Designing a minibinder for an ArsR family regulator

The site on this ArsR family transcriptional regulator from Chloroflexota poses a problem of mixed chemistry. Its helices expose alanine, leucine, isoleucine and methionine among charged side chains, so a binder must cover greasy surface without burying charges that lack a partner. All structures and binding effects described here are computed, and none is measured.

Target sequence: MARALAHPTRIAILEILRRGEVCVCEMDPGFETSQSSISQHLAVLRDSNLVAARRDGTRMMYGVTDERVFQVLDLMGSIAHDQLNAARQALAALEGVAA

Starting binder sequence: PPSDDEVVESALILKKYYLKNGSPKVRKAAEDILPDDFDFDFDDDDDDDDDDEDIFLIAIIAYVGYKARRAAARRRAARRAR

The starting binder meets the target mainly through helices 1 and 3, with an acidic loop leading into helix 3. Every edit is to the binder. Each mutant is made from and compared with the working design, the best so far, which changes only where stated.

Q: What do loop edits P2->I and D44->I do alongside Y63->F and Y66->I in helix 3?

A: They are predicted to weaken binding. Binder residue 63 loses its hydroxyl and with it a hydrogen bond to target E15, while I66 gives up target I11 and E15 and reaches F31. These losses may outweigh the new contact between binder I44 and target A6.

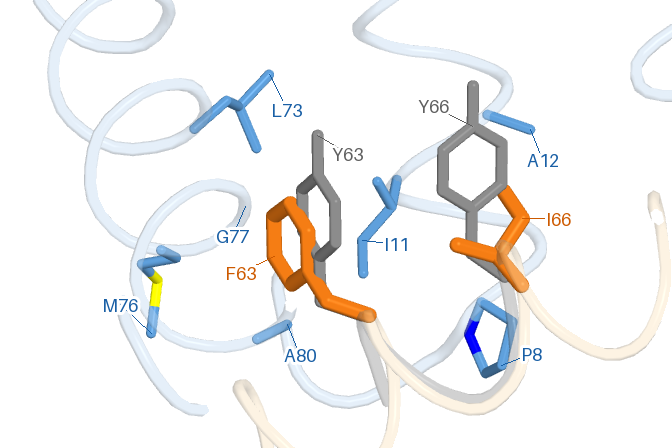
Y63->F and Y66->I near target P8, I11 and M76, with old side chains gray, new ones orange and target residues blue. Throughout, dashed lines are the polar contacts of just the one model drawn; the text counts only contacts that most of the models share.

Q: How does a mutant with L14->G, D49->E, V64->L and Y66->K fare?

A: It is far less likely to bind, by the model, which cannot place it reliably. Glycine removes the helix 1 side chain that covers target Q83, L84 and A87, and lysine puts a charge where a ring covers target P8 and I11. Either could be costly.

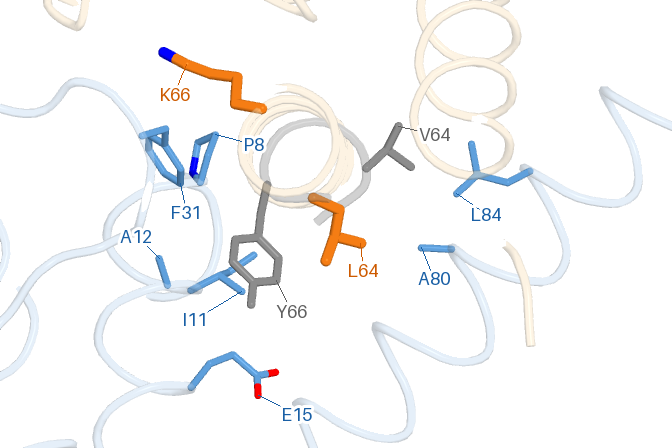
Y66->K and V64->L, overlaid on the earlier pose, near target P8, I11 and L84.

Q: What about E6->Q in helix 1?

A: Predicted binding is essentially unchanged. The contact with target R88 fades, which suggests that this acid contributes little.

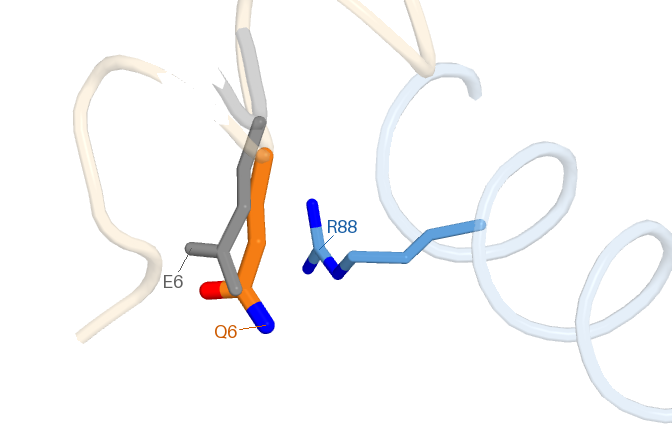
E6->Q beside target R88.

Q: What follows from F40->Y in the loop with F56->Y, I60->W and G65->E in helix 3?

A: The result is a large predicted loss, with no dependable pose. Binder I60 fits against target M76, I79 and A80, where tryptophan may be too bulky. Glutamate may also crowd target P8, which binder G65 only grazes.

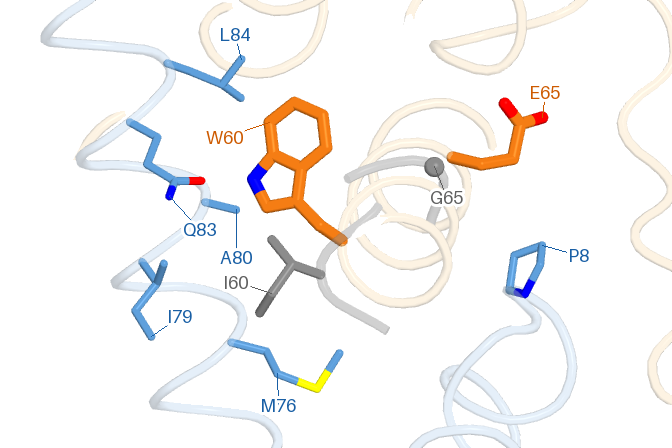
I60->W and G65->E near target P8, M76, I79 and A80.

Q: How do loop edits D43->E and D44->F fare with I55->M and A59->L in helix 3?

A: They are predicted to strengthen binding, and this becomes the working design. Binder A59 reaches only target A6, whereas leucine adds L5 and M76, plausibly filling a hydrophobic gap. Binder M55 keeps target A2 but leaves R3, and neither new loop residue holds a contact. No edit is tested alone.

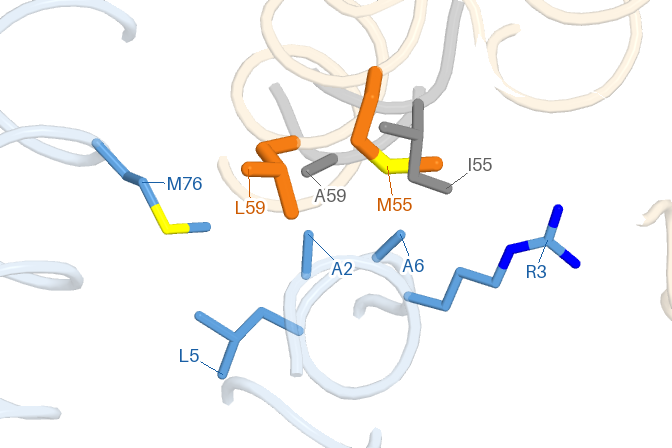
A59->L and I55->M near target A2, L5, A6 and M76.

Q: What does D50->V do in the acidic loop?

A: It gives a predicted gain and is carried forward. Neither side chain holds onto the target, but binder D41 gains a hydrogen bond to target H7, and binder D45 a backbone hydrogen bond to target R3. The effect seems indirect, perhaps through a change in loop shape.

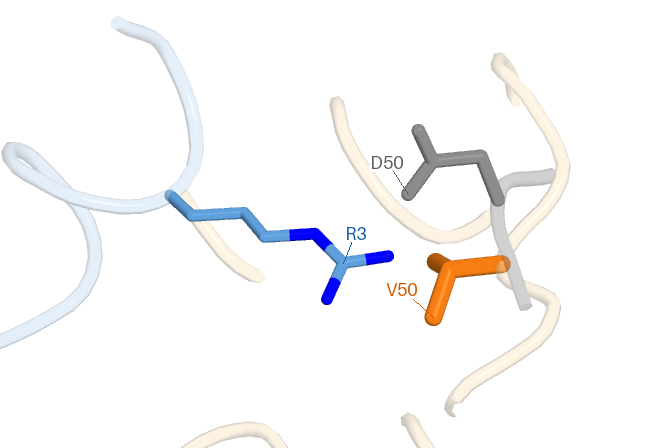
D50->V with target R3.

Q: And D51->P, next door?

A: The mutant is about level by the score. Neither residue engages the target, and the loop appears to tolerate proline's restricted backbone.

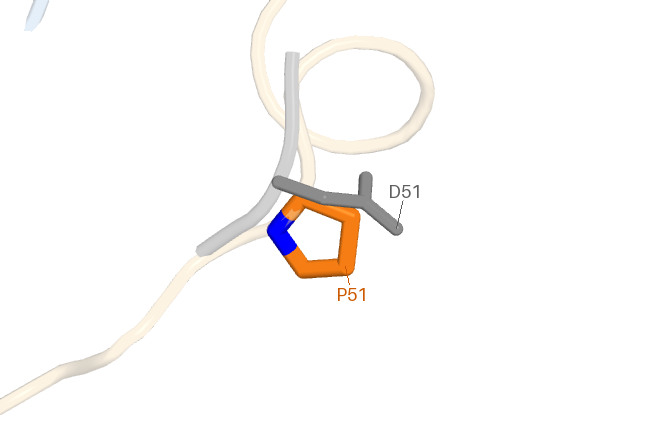
D51->P, with no target residue close enough to draw.

Q: What happens with K20->E in helix 1?

A: Predicted binding hardly moves. The charge is reversed, but at a position with no lasting contact to the target.

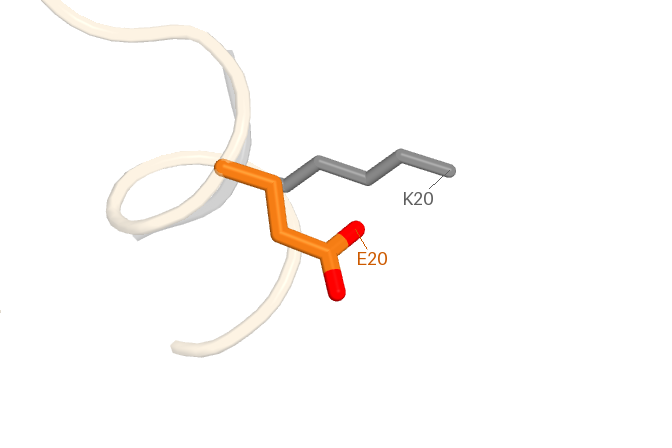
K20->E, with no target residue in range.

Q: What do V7->Y, D45->Y, Y63->K and Y66->W do together?

A: They are predicted to weaken binding greatly, leaving the pose uncertain. Binder Y63 lies over target I11, M76, G77 and A80, a largely nonpolar bed that probably suits lysine poorly. Tryptophan may also be too large for binder position 66.

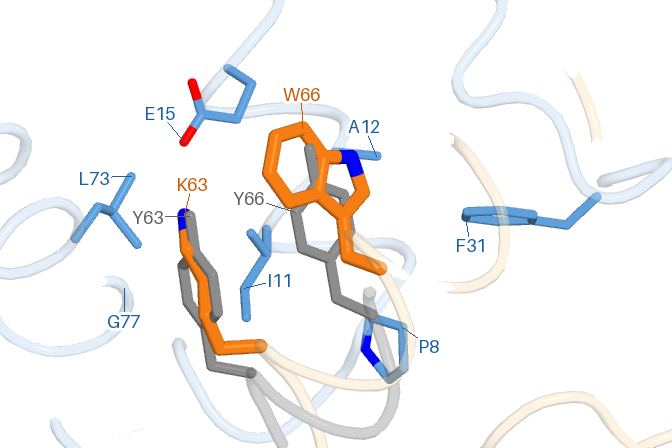
Y63->K and Y66->W near target P8, I11, E15 and G77.

Q: How about D45->R, D48->E and D51->P in the loop, with R82->Q at the tail?

A: This mutant is superior by the score and becomes the working design. Binder residues 45 and 48 keep their backbone hydrogen bonds to target R3, while 51 and 82 remain unengaged. The contacts do not explain the gain: binder F44, which by now lies against target R3 and A6, even loses them.

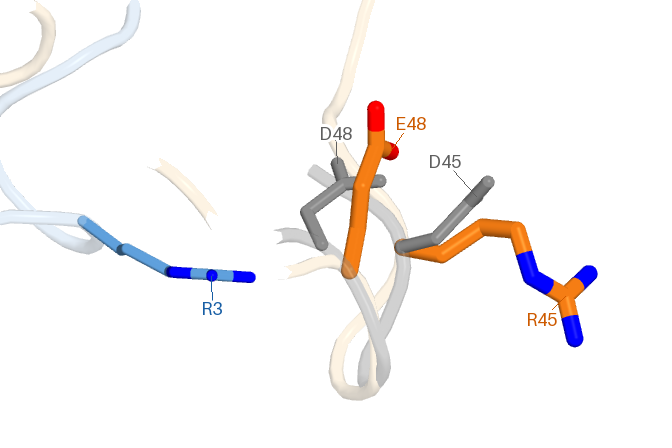
D45->R and D48->E beside target R3.

Q: What comes of the loop edits P1->S, P35->S and R45->E?

A: The mutant is more likely to bind, by the model, and is adopted. Binder F44 regains target R3 and A6, and binder I33 meets target P8 as binder R69 leaves it. An acid may suit the neighborhood of target R3, but the bond there uses backbone, and either serine could contribute.

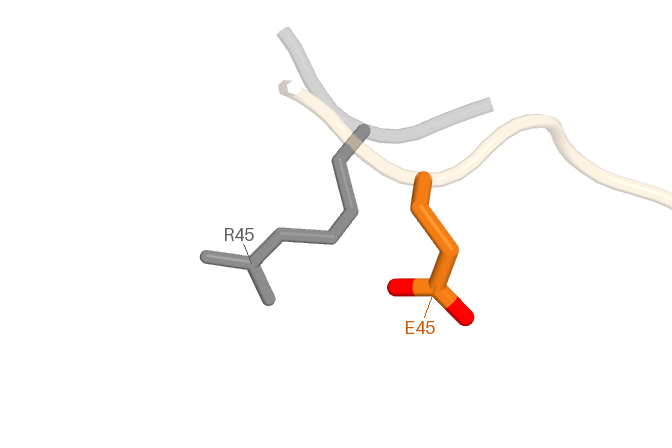
R45->E, with no target residue near enough to show.

Q: What is the effect of K15->R, D39->E and K67->L?

A: There is no clear predicted change. The first two conserve charge and stay off the target. In helix 3, binder L67 newly touches target H81 and L84, while binder R70 loses target F31.

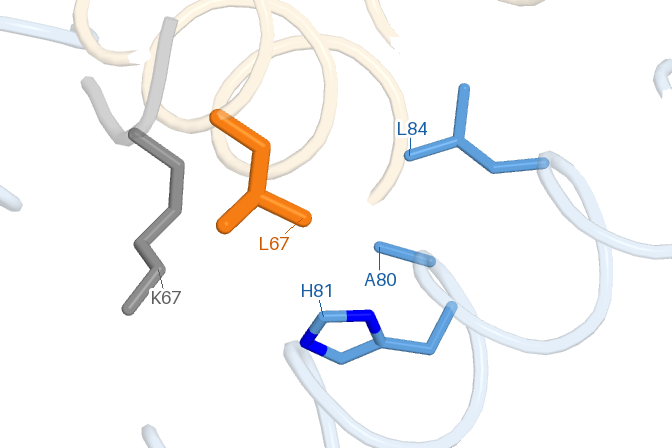
K67->L near target A80, H81 and L84.

Q: And K67->L alone?

A: Again the mutant is roughly even by the score. The same exchange of contacts appears, so added hydrophobic contact here may simply offset what is lost.

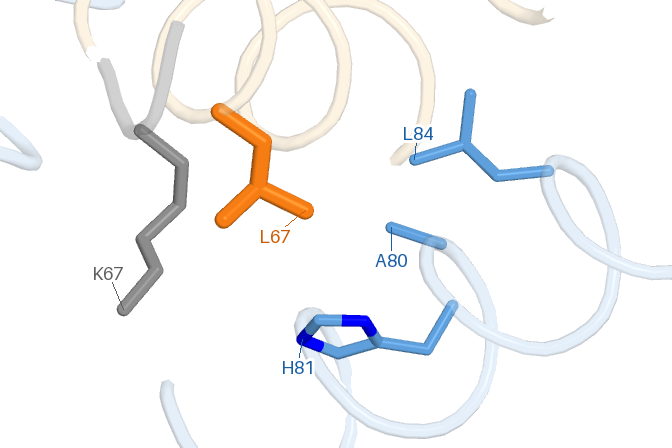
K67->L as a single edit, beside target H81 and L84.

Q: What do loop edits S1->P, F40->D and E48->D do with K67->W?

A: They bring a predicted loss. Binder F40 rests on target H7 and P8, whereas aspartate hydrogen-bonds to target H7, T9, S37 and H41. Those bonds may not repay the cost of stripping water from a charge and losing the ring. Binder W67 touches target H81 and L84, as leucine does, and its share is unknown.

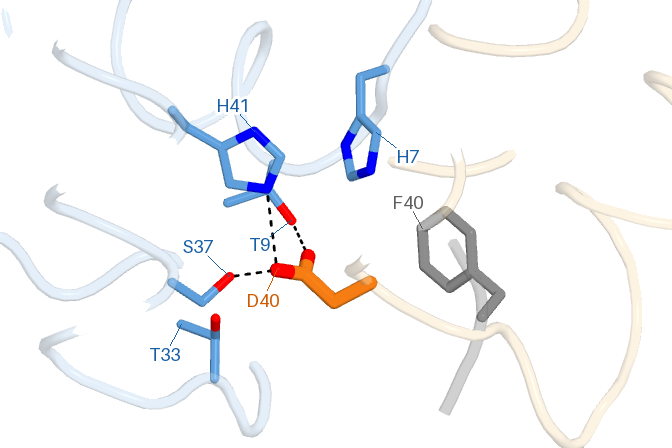
F40->D near target H7, T9, S37 and H41, with the old binder overlaid on the new pose.

Q: How do K15->R and K16->R in helix 1 fare with D39->E?

A: The mutant is inferior by the score. Binder R16 gains a salt bridge to target E95 and leans on L91, but binder I13 loses target L91 and binder I33 loses target P8. The other two edits appeared in a neutral mutant, so suspicion falls on K16->R, without proof.

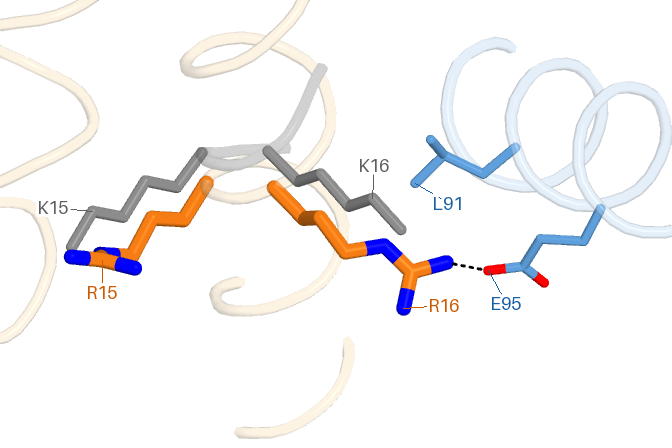
K16->R and K15->R with target L91 and E95.

Q: What if K16->R comes with F44->Y and Y66->S?

A: The predicted loss is large. Binder S66 hydrogen-bonds to the target backbone at P8 and A12, but loses target E15 and probably covers far less surface than a ring. Binder Y44 loses target A6, and binder I13 again leaves target L91.

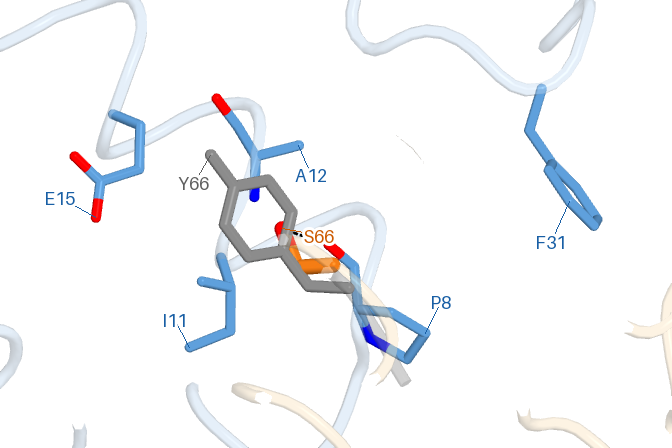
Y66->S near target P8, I11, A12 and E15.

Q: What about Y17->L and Y18->E in helix 1, with E48->D and Y66->R?

A: Binding is predicted to weaken sharply, and no reliable pose emerges. The edits remove binder tyrosines that touch target A87, hydrogen-bond to target Q83 and cover the patch around target P8. Arginine might pair with target E15, but seems a poor cover for that patch.

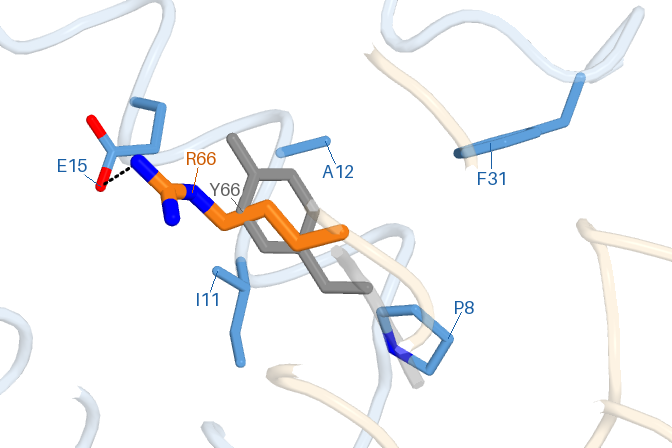
Y66->R near target P8, I11 and E15.

Q: What do F38->Y and E43->S in the loop do with F56->L and Y66->F?

A: Predicted binding stays about the same. Binder F66 retains tyrosine's contacts with target P8, I11, A12 and E15, suggesting that the ring matters more than the hydroxyl. Losing the salt bridge from binder E43 to target R10 and loosening the contact with target I79 are tolerated in this combination.

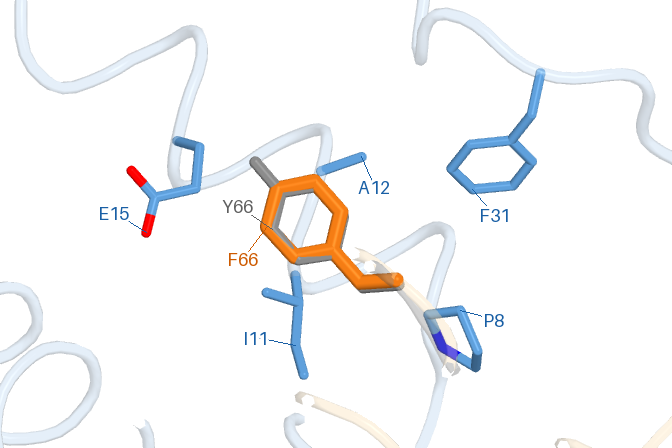
Y66->F against target P8, I11, A12 and E15.

Q: What results from L14->R, D49->G, M55->L and L59->F?

A: The mutant is far inferior by the score, and its pose shifts. Binder F59 reaches further, to target I11, V72 and L73, while binder R14 brings charge against target A80 and L84. Binder I13 loses target A87 and L91, and binder D41 approaches the like charge of target E32. The larger ring or the arginine may be forcing the move.

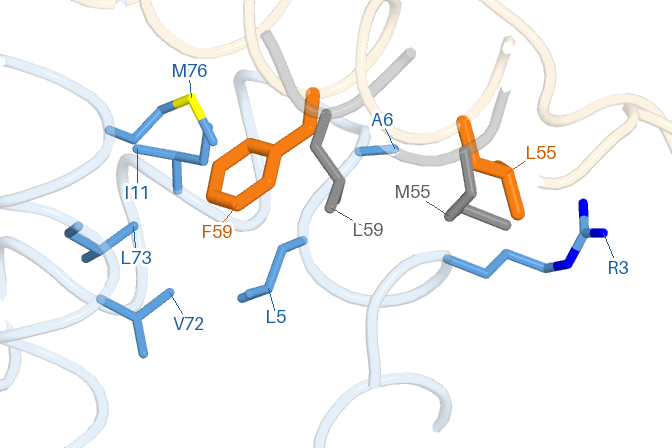
L59->F and M55->L near target R3, L5, A6 and M76.

The best design overall is the working design reached with P1->S, P35->S and R45->E. It is far superior to the start by the score, and its interface is confidently predicted.

Final binder sequence: SPSDDEVVESALILKKYYLKNGSPKVRKAAEDILSDDFDFDFEFEDDEDVPDEDMFLILIIAYVGYKARRAAARRRAARRAQ

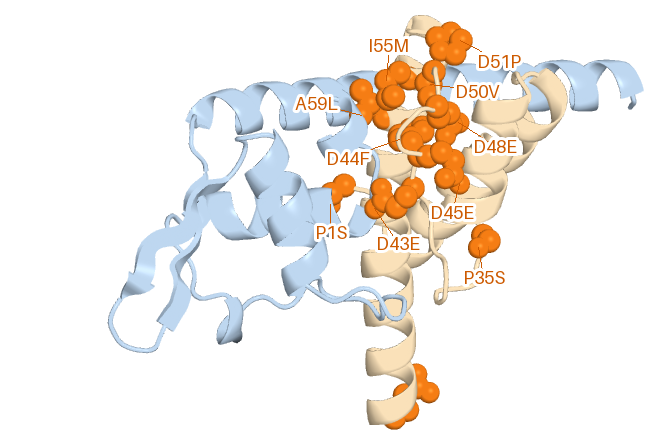
The final complex, with the target pale blue, the binder pale orange and side chains that differ from the start as orange spheres.

The predictions favor a binder whose helix 3 carries a well-fitted nonpolar face, though most evidence comes from combined edits. That means leucine at binder 59 against target L5, A6 and M76, isoleucine at 60 against target M76, I79 and A80, tyrosine at 63 over target I11 and G77, and tyrosine or phenylalanine at 66 over target P8 and A12. In helix 1, they favor aliphatic binder I13 and L14 along target L84, A87 and L91, with binder Y18 hydrogen-bonding to target Q83. In the loop, they favor binder F40 and F44 near target H7 and A6, backbone bonds to target R3, and valine over aspartate at binder 50.

The predictions argue against charges at binder 14, 40, 63 and 66, bulky rings at 59 and 60, and trading nonpolar cover for extra hydrogen bonds or salt bridges.